Substitutions in a minibinder against NAD(P)H-quinone oxidoreductase subunit J

The target was NAD(P)H-quinone oxidoreductase subunit J from Synergistales.

Target sequence: MSFPMNSVDNVTVAKSPAEVTDRIRSVFGDEVVLEVRERKAGKDDAVGHHDVWAKIEKARFLDLVDTLAEFDFPQFHVISGNDDGDVVTLYYHFSLFQVAGRGKRLGVTVSVAVDKNDLVMPSIFSRIPGVEYSERETREMFGVDFDGLPNKALVFLPEEWDESIKPWRRDETGPSAKDVRELS

Starting binder sequence: GKVEFFYSKEDKYFFNIIIWEDDDADDDYPYSALLFNKNGIFLSRQYAKSLEEAKEKVKKAIKERIQ

In silico complex, binder last:
């Protein structure tokens, strides 16, 4: 099934956080762990915002991205991550309803634990081309490859960098502990 | 040149820093300094004349973010 929306089709009428989470739960059942958080923004964003946090297995990740597109074309912000020992956990940060009016925007964070024995995610570049730099950065710094990402060039590190060293790893592929010092 | 890794921990804030000298030293500012939060989010890039200046610019950037 082709991706149902693009950025020119952003909806102007939002769904509630409950409507979004009810639909996600109906599709994935126990395969997804959902939490809704309310955030009070600083002075520039005094209206409260809701964030949906969805933990999903890698095998269902693309299905979840496609489910988000049922509501609105997802605005992609960034991928963050952490080396959690046996896995690298990735957090894909999206928003829905960005043109649906003040206070209607819904943050959606999708987390995936990527097993260190199989450090590959499916790329979402074909769905949301704006992810390219974040996927390249994640590959460069955490060592997670992205199947289907057309450009895998380095973003931050110098071109002669030894790519077997992944700066944000806390295992043998990371920088040597002797070479990491407190900034003084 | 050699890529050096640093961290900065102040109270509840943690930062990762990467600094290196570009061997194409025909630039007045051959040092690159990158600042990231603990989750790998890129925050800023600075150019500097020396490692010491790079560290000072990073410290300033960190101070601005925790204020």
């Amino acid at each position: 099934m082709s991706f149902p929306m693009n950025s020119v089709d952003n909806v102007t009428v939002a769904k509630s956080p409950a409507e979004v989470t009810d639909r996600i739960r109906s599709v994935f059942g126990d395969e997804v762990v959902l939490e809704v958080r309310e955030r009070k923004a600083g002075k520039d964003d005094a209206v409260g915002h809701h964030d949906v946090w969805a933990k999903i297995e890698k095998a269902r990740f693309l299905d979840l991205v496609d489910t988000l597109a049922e509501f609105d074309f997802p605005q992609f912000h960034v991928i963050s991550g952490n080396d959690d020992g046996d896995v690298v956990t990735l957090y894909y940060h999206f928003s829905l309803f960005q043109v649906a009016g003040r206070g209607k925007r819904l943050g959606v964070t999708v987390s995936v634990a990527v097993d260190k024995n199989d450090l590959v995610m499916p790329s979402i570049f074909s769905r949301i081309p704006g992810v390219e730099y974040s996927e390249r950065e994640t590959r460069e710094m955490f060592g997670v490859d992205f199947d289907g990402l057309p450009n895998k060039a380095l973003v931050f590190l110098p071109e002669e960098w030894d790519e077997s060293i992944k700066p944000w790893r806390r295992d043998e592929t990371g920088p040597s502990a002797k070479d990491v010092r407190e900034l003084s | 040149g050699k890529v050096e890794f640093f961290y900065s921990k102040e109270d509840k804030y943690f930062f990762n820093i990467i600094i290196w000298e570009d061997d194409d030293a025909d630039d007045d500012y051959p040092y690159s300094a990158l600042l990231f939060n603990k989750n790998g989010i890129f925050l800023s890039r600075q150019y500097a004349k020396s490692l010491e200046e790079a560290k000072e610019k990073v410290k300033k950037a960190i101070k601005e973010r925790i204020q």

All structures and binding outcomes described here were predicted by computer, and none was measured in an experiment.

The first mutant changed binder phenylalanine 6 to tyrosine and tryptophan 20 to phenylalanine. Phe6, on the first strand, had lain against target Arg181 and Leu183, and Trp20, on the second, against target Pro158. The pair yielded a binder predicted to grip more firmly than the starting design, and it became the reference, the design to build on and compare against. Both new rings kept the same partners, so the contacts did not explain the gain or show which substitution supplied it.

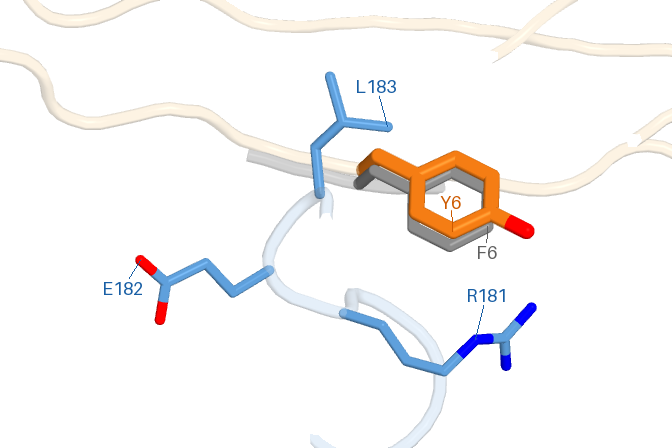
Phenylalanine 6 to tyrosine beside target Arg181, Glu182 and Leu183, with the old side chain gray, the new one orange and target residues blue. These views use one predicted model apiece and draw its polar contacts as dashes; the text goes by what most predictions agree on, which may be fewer bonds.

Binder serine 8, which grazed target Leu183 from the first strand, was changed to alanine. The predicted verdict was unchanged binding, and the reference stayed. Alanine sat more snugly against Leu183, but neither that contact nor the serine hydroxyl seemed to matter much.

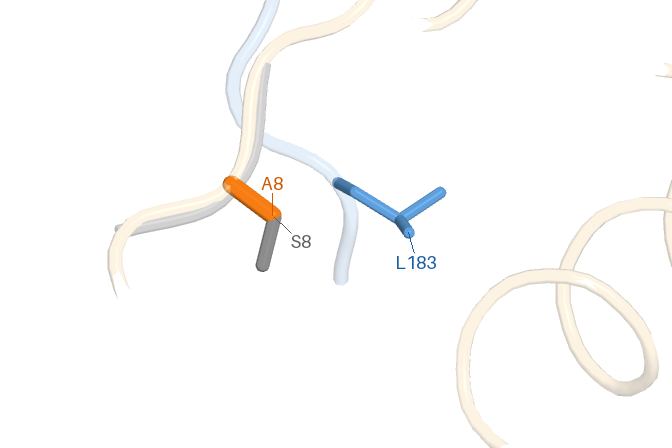
Serine 8 to alanine beside target Leu183.

Next, binder isoleucine 18 went to valine and lysine 55 to serine. Ile18, on the second strand, had touched target Leu157 and Trp168, while Lys55, on the helix, had rested on target Leu183. Predicted affinity was lower than the reference's, and the pair was dropped. Val18 reached only Trp168, Ser55 hardly met Leu183, and binder Val3 left target Pro158, although binder Arg45 gained a hydrogen bond to the target's Phe156 backbone. Shortening either side chain could have cost nonpolar packing.

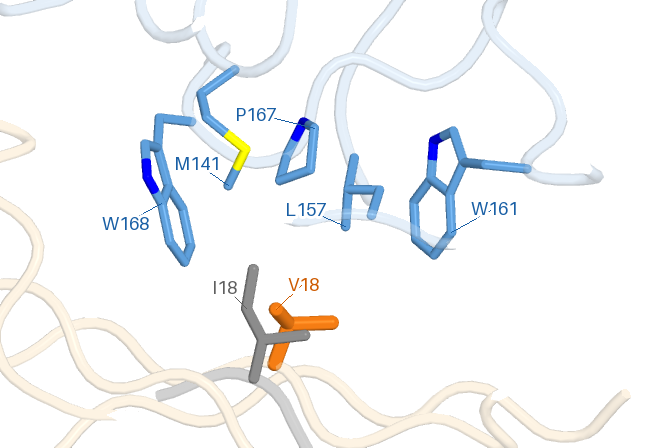
Isoleucine 18 to valine among target Met141, Leu157, Trp161, Pro167 and Trp168.

Binder phenylalanine 42, a loop residue leaning on target Phe156, was changed to leucine. Modelled binding was preserved, and the reference stood. Leucine still met Phe156, though binder Phe36 lost touch with target Met141. A nonpolar side chain of suitable shape apparently sufficed here without an aromatic ring.

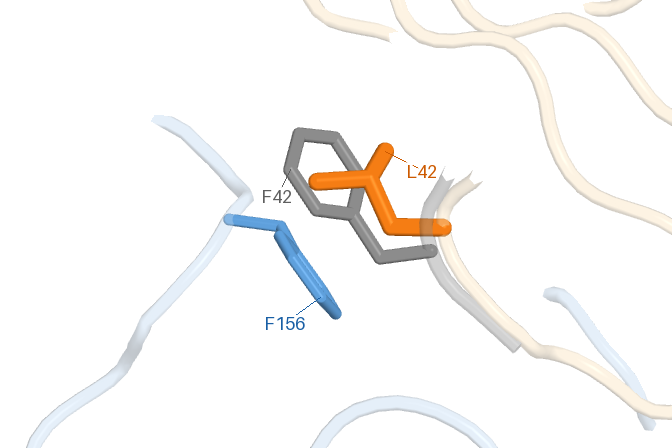
Phenylalanine 42 to leucine beside target Phe156.

Binder asparagine 16, on the second strand against target Trp168, was changed to glutamate. Benchmarked against the reference, this mutant ranked lower for predicted binding and was set aside. Glu16 still touched Trp168 and binder Ile18 picked up target Pro167, but binder Asn39 lost a hydrogen bond to the target's Gly81 backbone. A carboxylate is costly to strip of water, which may have made it a poor neighbor for the tryptophan.

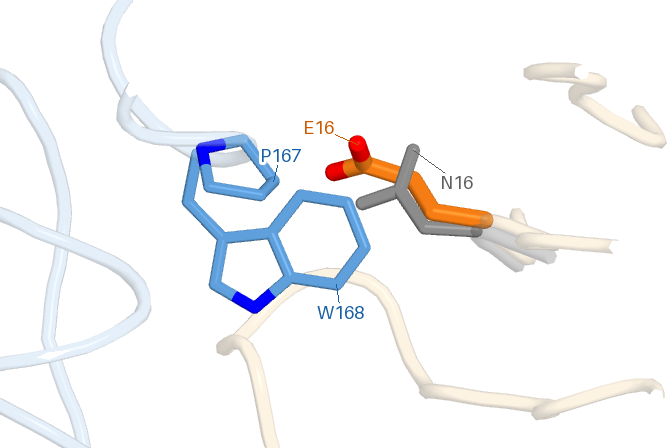
Asparagine 16 to glutamate near target Pro167 and Trp168.

Binder phenylalanine 36 was changed to tyrosine. From the third strand, its ring had nestled among target Met141, Phe156 and Trp168. The substitution yielded a binder expected to hold on far less firmly, and it was not kept. Tyr36 lost Phe156, and the binder also gave up contacts with target Leu157 and Pro158 and a hydrogen bond to Gly81, despite new contacts with Pro167 and the Phe156 backbone. This largely nonpolar site probably accommodated the added hydroxyl poorly.

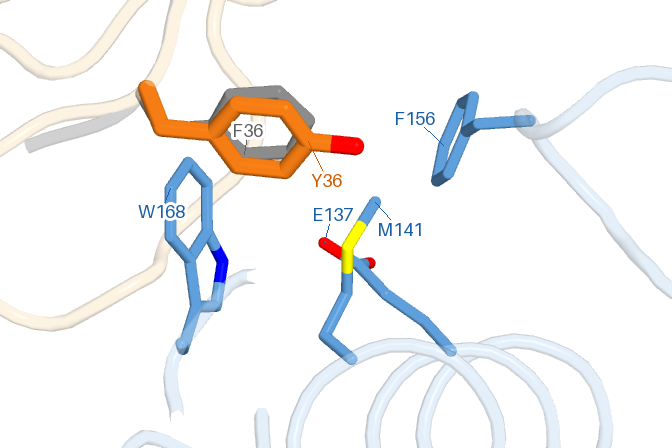
Phenylalanine 36 to tyrosine among target Glu137, Met141, Phe156 and Trp168.

Binder phenylalanine 20, still resting on target Pro158, was changed to leucine. The computed verdict was improved binding, and this mutant, carrying Tyr6 and Leu20, became the reference. Leucine only brushed target Phe156 and Pro158, while target Met141 now met binder Ile18 instead of Phe36. Less direct contact was no obvious reason for a gain, but a smaller side chain may have let its neighbors settle better.

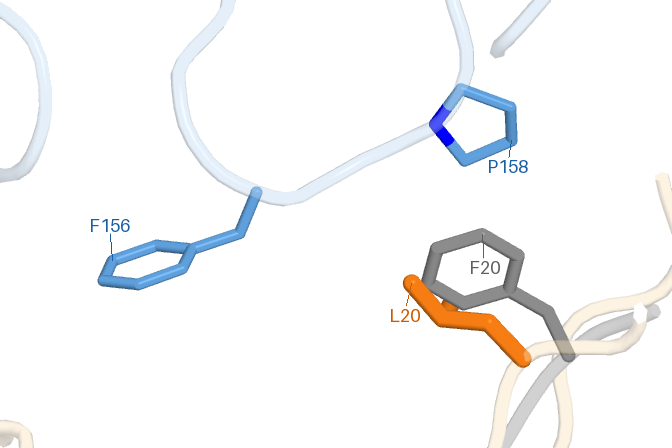
Phenylalanine 20 to leucine near target Phe156 and Pro158.

Binder serine 8, lying against target Leu183 in this reference, was changed to aspartate. Predicted affinity was similar, so serine stayed. Aspartate kept the Leu183 contact, and its tolerated charge suggested a position with access to water.

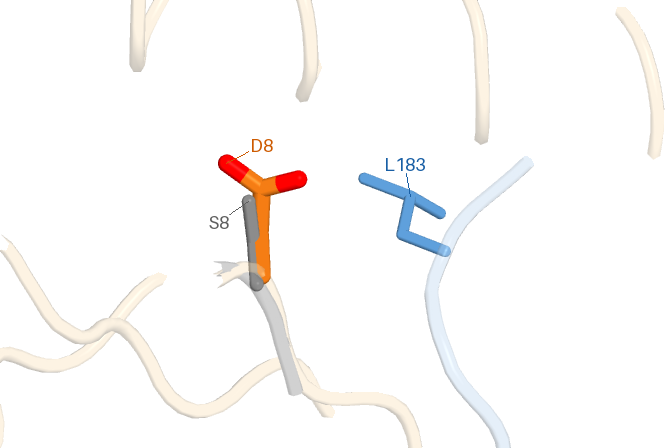
Serine 8 to aspartate beside target Leu183.

Another mutant combined binder tyrosine 6 to glutamine with asparagine 16 to phenylalanine. Tyr6 had covered target Arg181 and Leu183, and Asn16 had touched target Trp168. Modelled binding was severely impaired, and neither substitution was retained. Gln6 kept Leu183 but lost Arg181, while Phe16 stayed on Trp168. Binder Phe36 regained target Met141, and binder Asn39 again lost a hydrogen bond to target Gly81. Removing a flat ring from the arginine or crowding the tryptophan could each have been responsible.

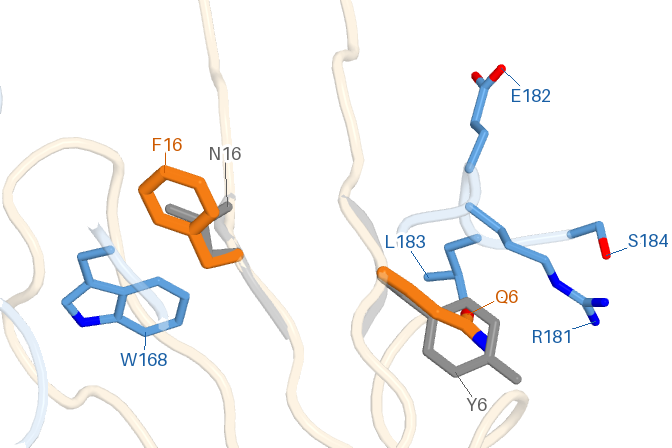
Tyrosine 6 to glutamine and asparagine 16 to phenylalanine, with target Trp168, Arg181, Glu182, Leu183 and Ser184.

Binder isoleucine 18, now in contact with target Met141 and Trp168, was changed to phenylalanine. Against the reference, the mutant ranked far lower for predicted binding and was discarded. The ring kept both partners and added target Phe156 and Leu157. Touching more residues need not mean fitting better, and this ring was probably too bulky for the space.

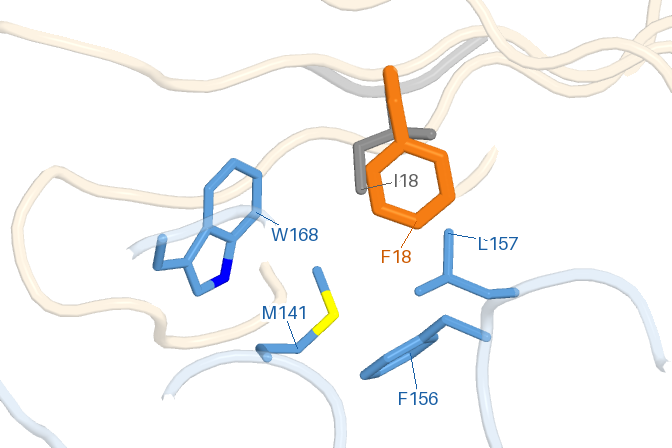
Isoleucine 18 to phenylalanine among target Met141, Phe156, Leu157 and Trp168.

Binder phenylalanine 5 was changed to tyrosine. This first-strand residue had sat among target Trp161, Pro167, Pro175 and Val180, with its backbone hydrogen-bonded to that of target Arg181. The result was a binder predicted to grip less firmly, so phenylalanine stayed. Tyr5 kept the backbone bond but lost Trp161, and nearby packing was reshuffled, with binder Leu34 leaving target Phe156. The hydroxyl likely unsettled the ring in its nonpolar pocket.

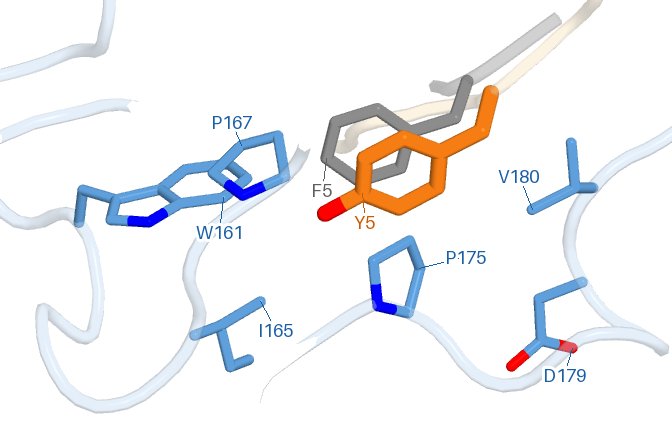
Phenylalanine 5 to tyrosine among target Trp161, Ile165, Pro167, Pro175, Asp179 and Val180.

Binder serine 8, next to target Leu183, was then changed to phenylalanine. The verdict from the model was unchanged binding, and the reference remained. The ring found no lasting target partner, while binder Phe36 regained target Met141. With small, charged and bulky replacements all tolerated, position 8 appeared to contribute little.

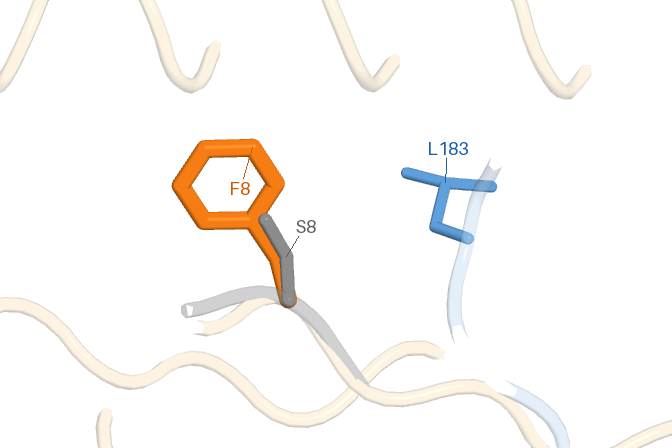
Serine 8 to phenylalanine near target Leu183.

Binder tyrosine 6 to asparagine was paired with leucine 34 to tryptophan. Tyr6 had lain on target Arg181 and Leu183, and Leu34, on the third strand, on target Phe156. Computed affinity was far lower, and the pair was dropped. The mutant could not be placed reliably on the target, so its contacts were unknown. Losing the ring at 6 or adding bulk at 34 were both plausible causes.

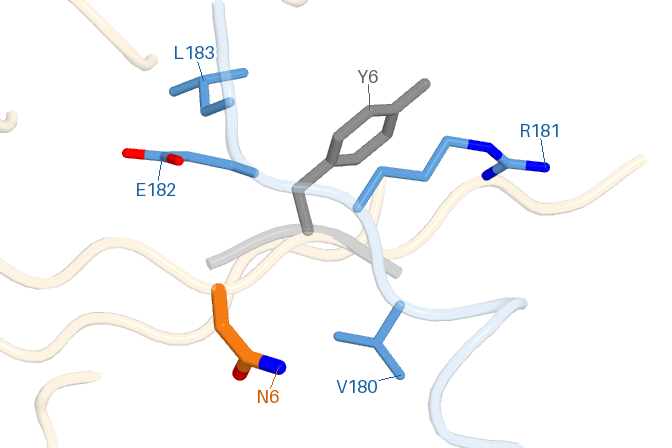
Tyrosine 6 to asparagine near target Val180, Arg181, Glu182 and Leu183, with the mutant laid onto the reference's pose.

Binder phenylalanine 42, the loop residue on target Phe156, was changed to glutamate. Predicted binding was greatly impaired, and the substitution was not kept. Glu42 scarcely reached Phe156, and binder Phe5 lost target Pro175. Since leucine had served here, the likely problem was replacing nonpolar cover for Phe156 with a charge.

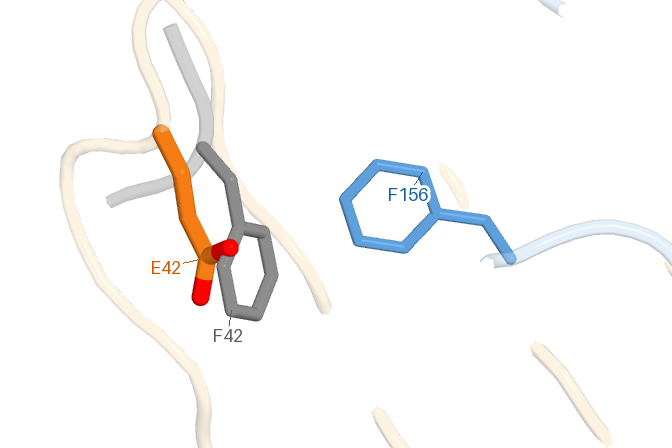
Phenylalanine 42 to glutamate beside target Phe156.

Binder phenylalanine 42 to isoleucine came together with lysine 55 to alanine, altering residues that touched target Phe156 and Leu183, respectively. This mutant ranked far below the reference for expected binding and was set aside. No trustworthy binding pose emerged. Isoleucine branches closer to the backbone than leucine and may have fitted the loop badly, or alanine may have left Leu183 uncovered; neither was tested alone.

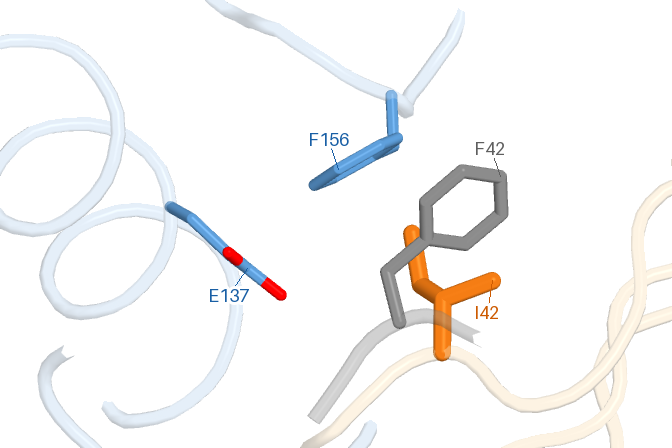
Phenylalanine 42 to isoleucine near target Glu137 and Phe156.

Binder aspartate 23 went to tyrosine and phenylalanine 36 to lysine. Asp23, in a loop, had sat near the like-charged target Glu160, and Phe36 had touched target Phe156 and Trp168. Together they yielded a binder predicted to grip far less firmly, and both were dropped. The binder shifted, giving up its Met141 contact and its backbone pairing with Gly81 on the target. Tyr23 met target Pro158. Lys36 touched Trp168 and hydrogen-bonded to its backbone, but lost Phe156 and approached the positive target Arg170. That misplaced charge was a plausible cause, though Tyr23 could not be ruled out.

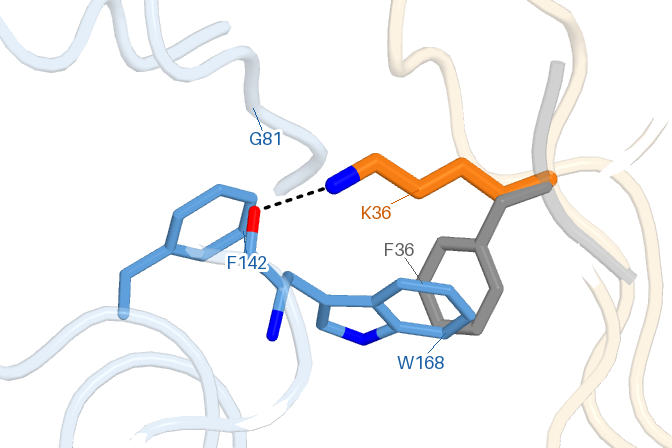
Phenylalanine 36 to lysine near target Gly81, Phe142 and Trp168, with the old binder laid onto the new pose.

Binder tyrosine 7 to aspartate was combined with isoleucine 62 to leucine. Tyr7, on the first strand, had lain along target Arg181 and Glu182 and made backbone hydrogen bonds to Arg181 and Leu183. Ile62, on the helix, had only skimmed target Leu183. The predicted verdict was sharply reduced binding, and the reference held. Asp7 kept the backbone bonds but traded its packing partners for target Val180, and Leu62 had no lasting target contact. A new salt bridge from binder Glu4 to target Arg181 did not compensate. Losing the ring seemed the likelier cause, although the pairing left that unproven.

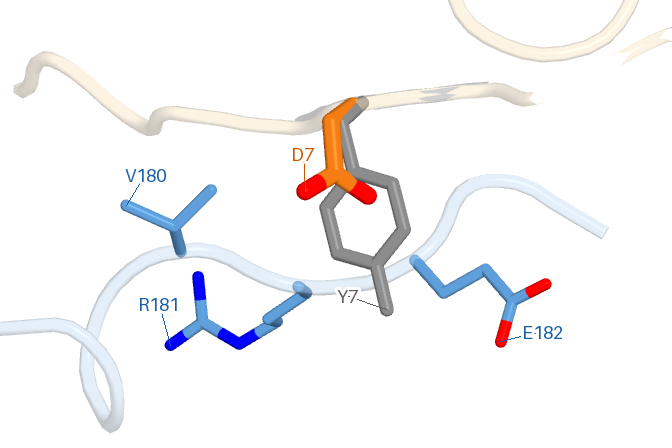
Tyrosine 7 to aspartate beside target Val180, Arg181 and Glu182.

Binder phenylalanine 36 to tyrosine returned alongside asparagine 39 to histidine. Phe36 had contacted target Phe156 and Trp168, and Asn39, in a loop, had hydrogen-bonded to the target's Gly81 backbone. Modelled affinity was far lower, and the pair was not adopted. Tyr36 kept both partners this time, while His39 retained only the backbone-to-backbone bond. Tyr36 alone had been very costly in an earlier reference, so its hydroxyl may again have been enough, leaving the effect of histidine uncertain.

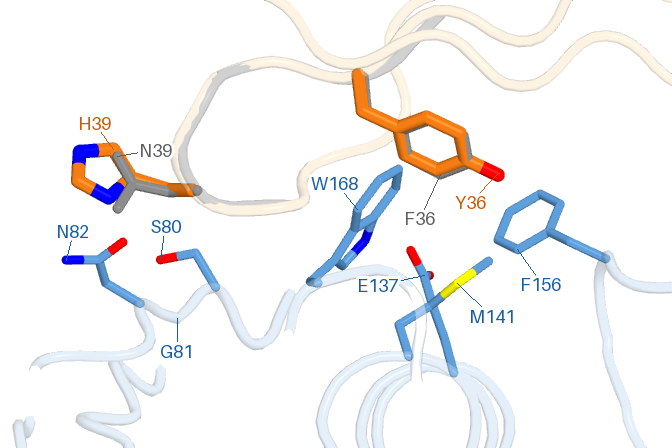
Phenylalanine 36 to tyrosine and asparagine 39 to histidine, with target Ser80, Gly81, Asn82, Glu137, Met141, Phe156 and Trp168.

The best design overall carried phenylalanine 6 to tyrosine and tryptophan 20 to leucine. It was predicted to bind far better than the starting design, with a confidently modelled interface.

Final binder sequence: GKVEFYYSKEDKYFFNIIILEDDDADDDYPYSALLFNKNGIFLSRQYAKSLEEAKEKVKKAIKERIQ

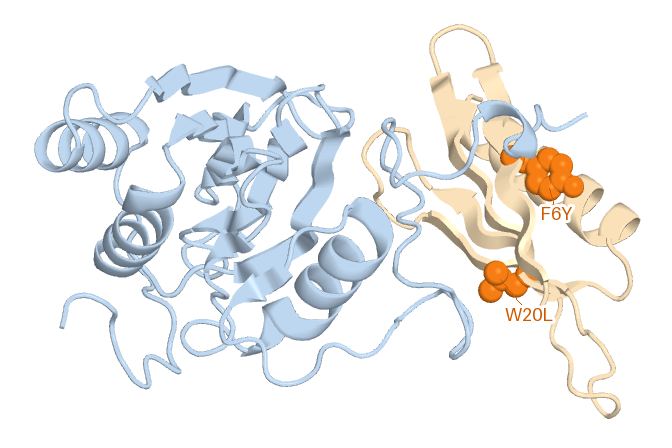
The final complex, with the target pale blue, the binder pale orange and the side chains that differ from the start as orange spheres.

The predictions favored a binder that paired its first strand with the target's Arg181 to Leu183 backbone and fitted nonpolar side chains against Met141, Phe156, Trp161 and Trp168. On the binder, that meant phenylalanine rather than tyrosine at 5 and 36, isoleucine rather than a ring at 18, leucine rather than phenylalanine at 20, and phenylalanine or leucine at 42. Neutral asparagine was preferred to glutamate at 16, while position 8 accepted everything tried.

Paired substitutions gave weaker support for keeping the binder's rings at 6 and 7 along target Arg181, Leu34 on target Phe156, Asn39 at target Gly81, and the long Lys55 side chain over target Leu183. Above all, the predictions argued against putting hydroxyls, charges or excess bulk into the target's nonpolar patch, even when a substitution added contacts.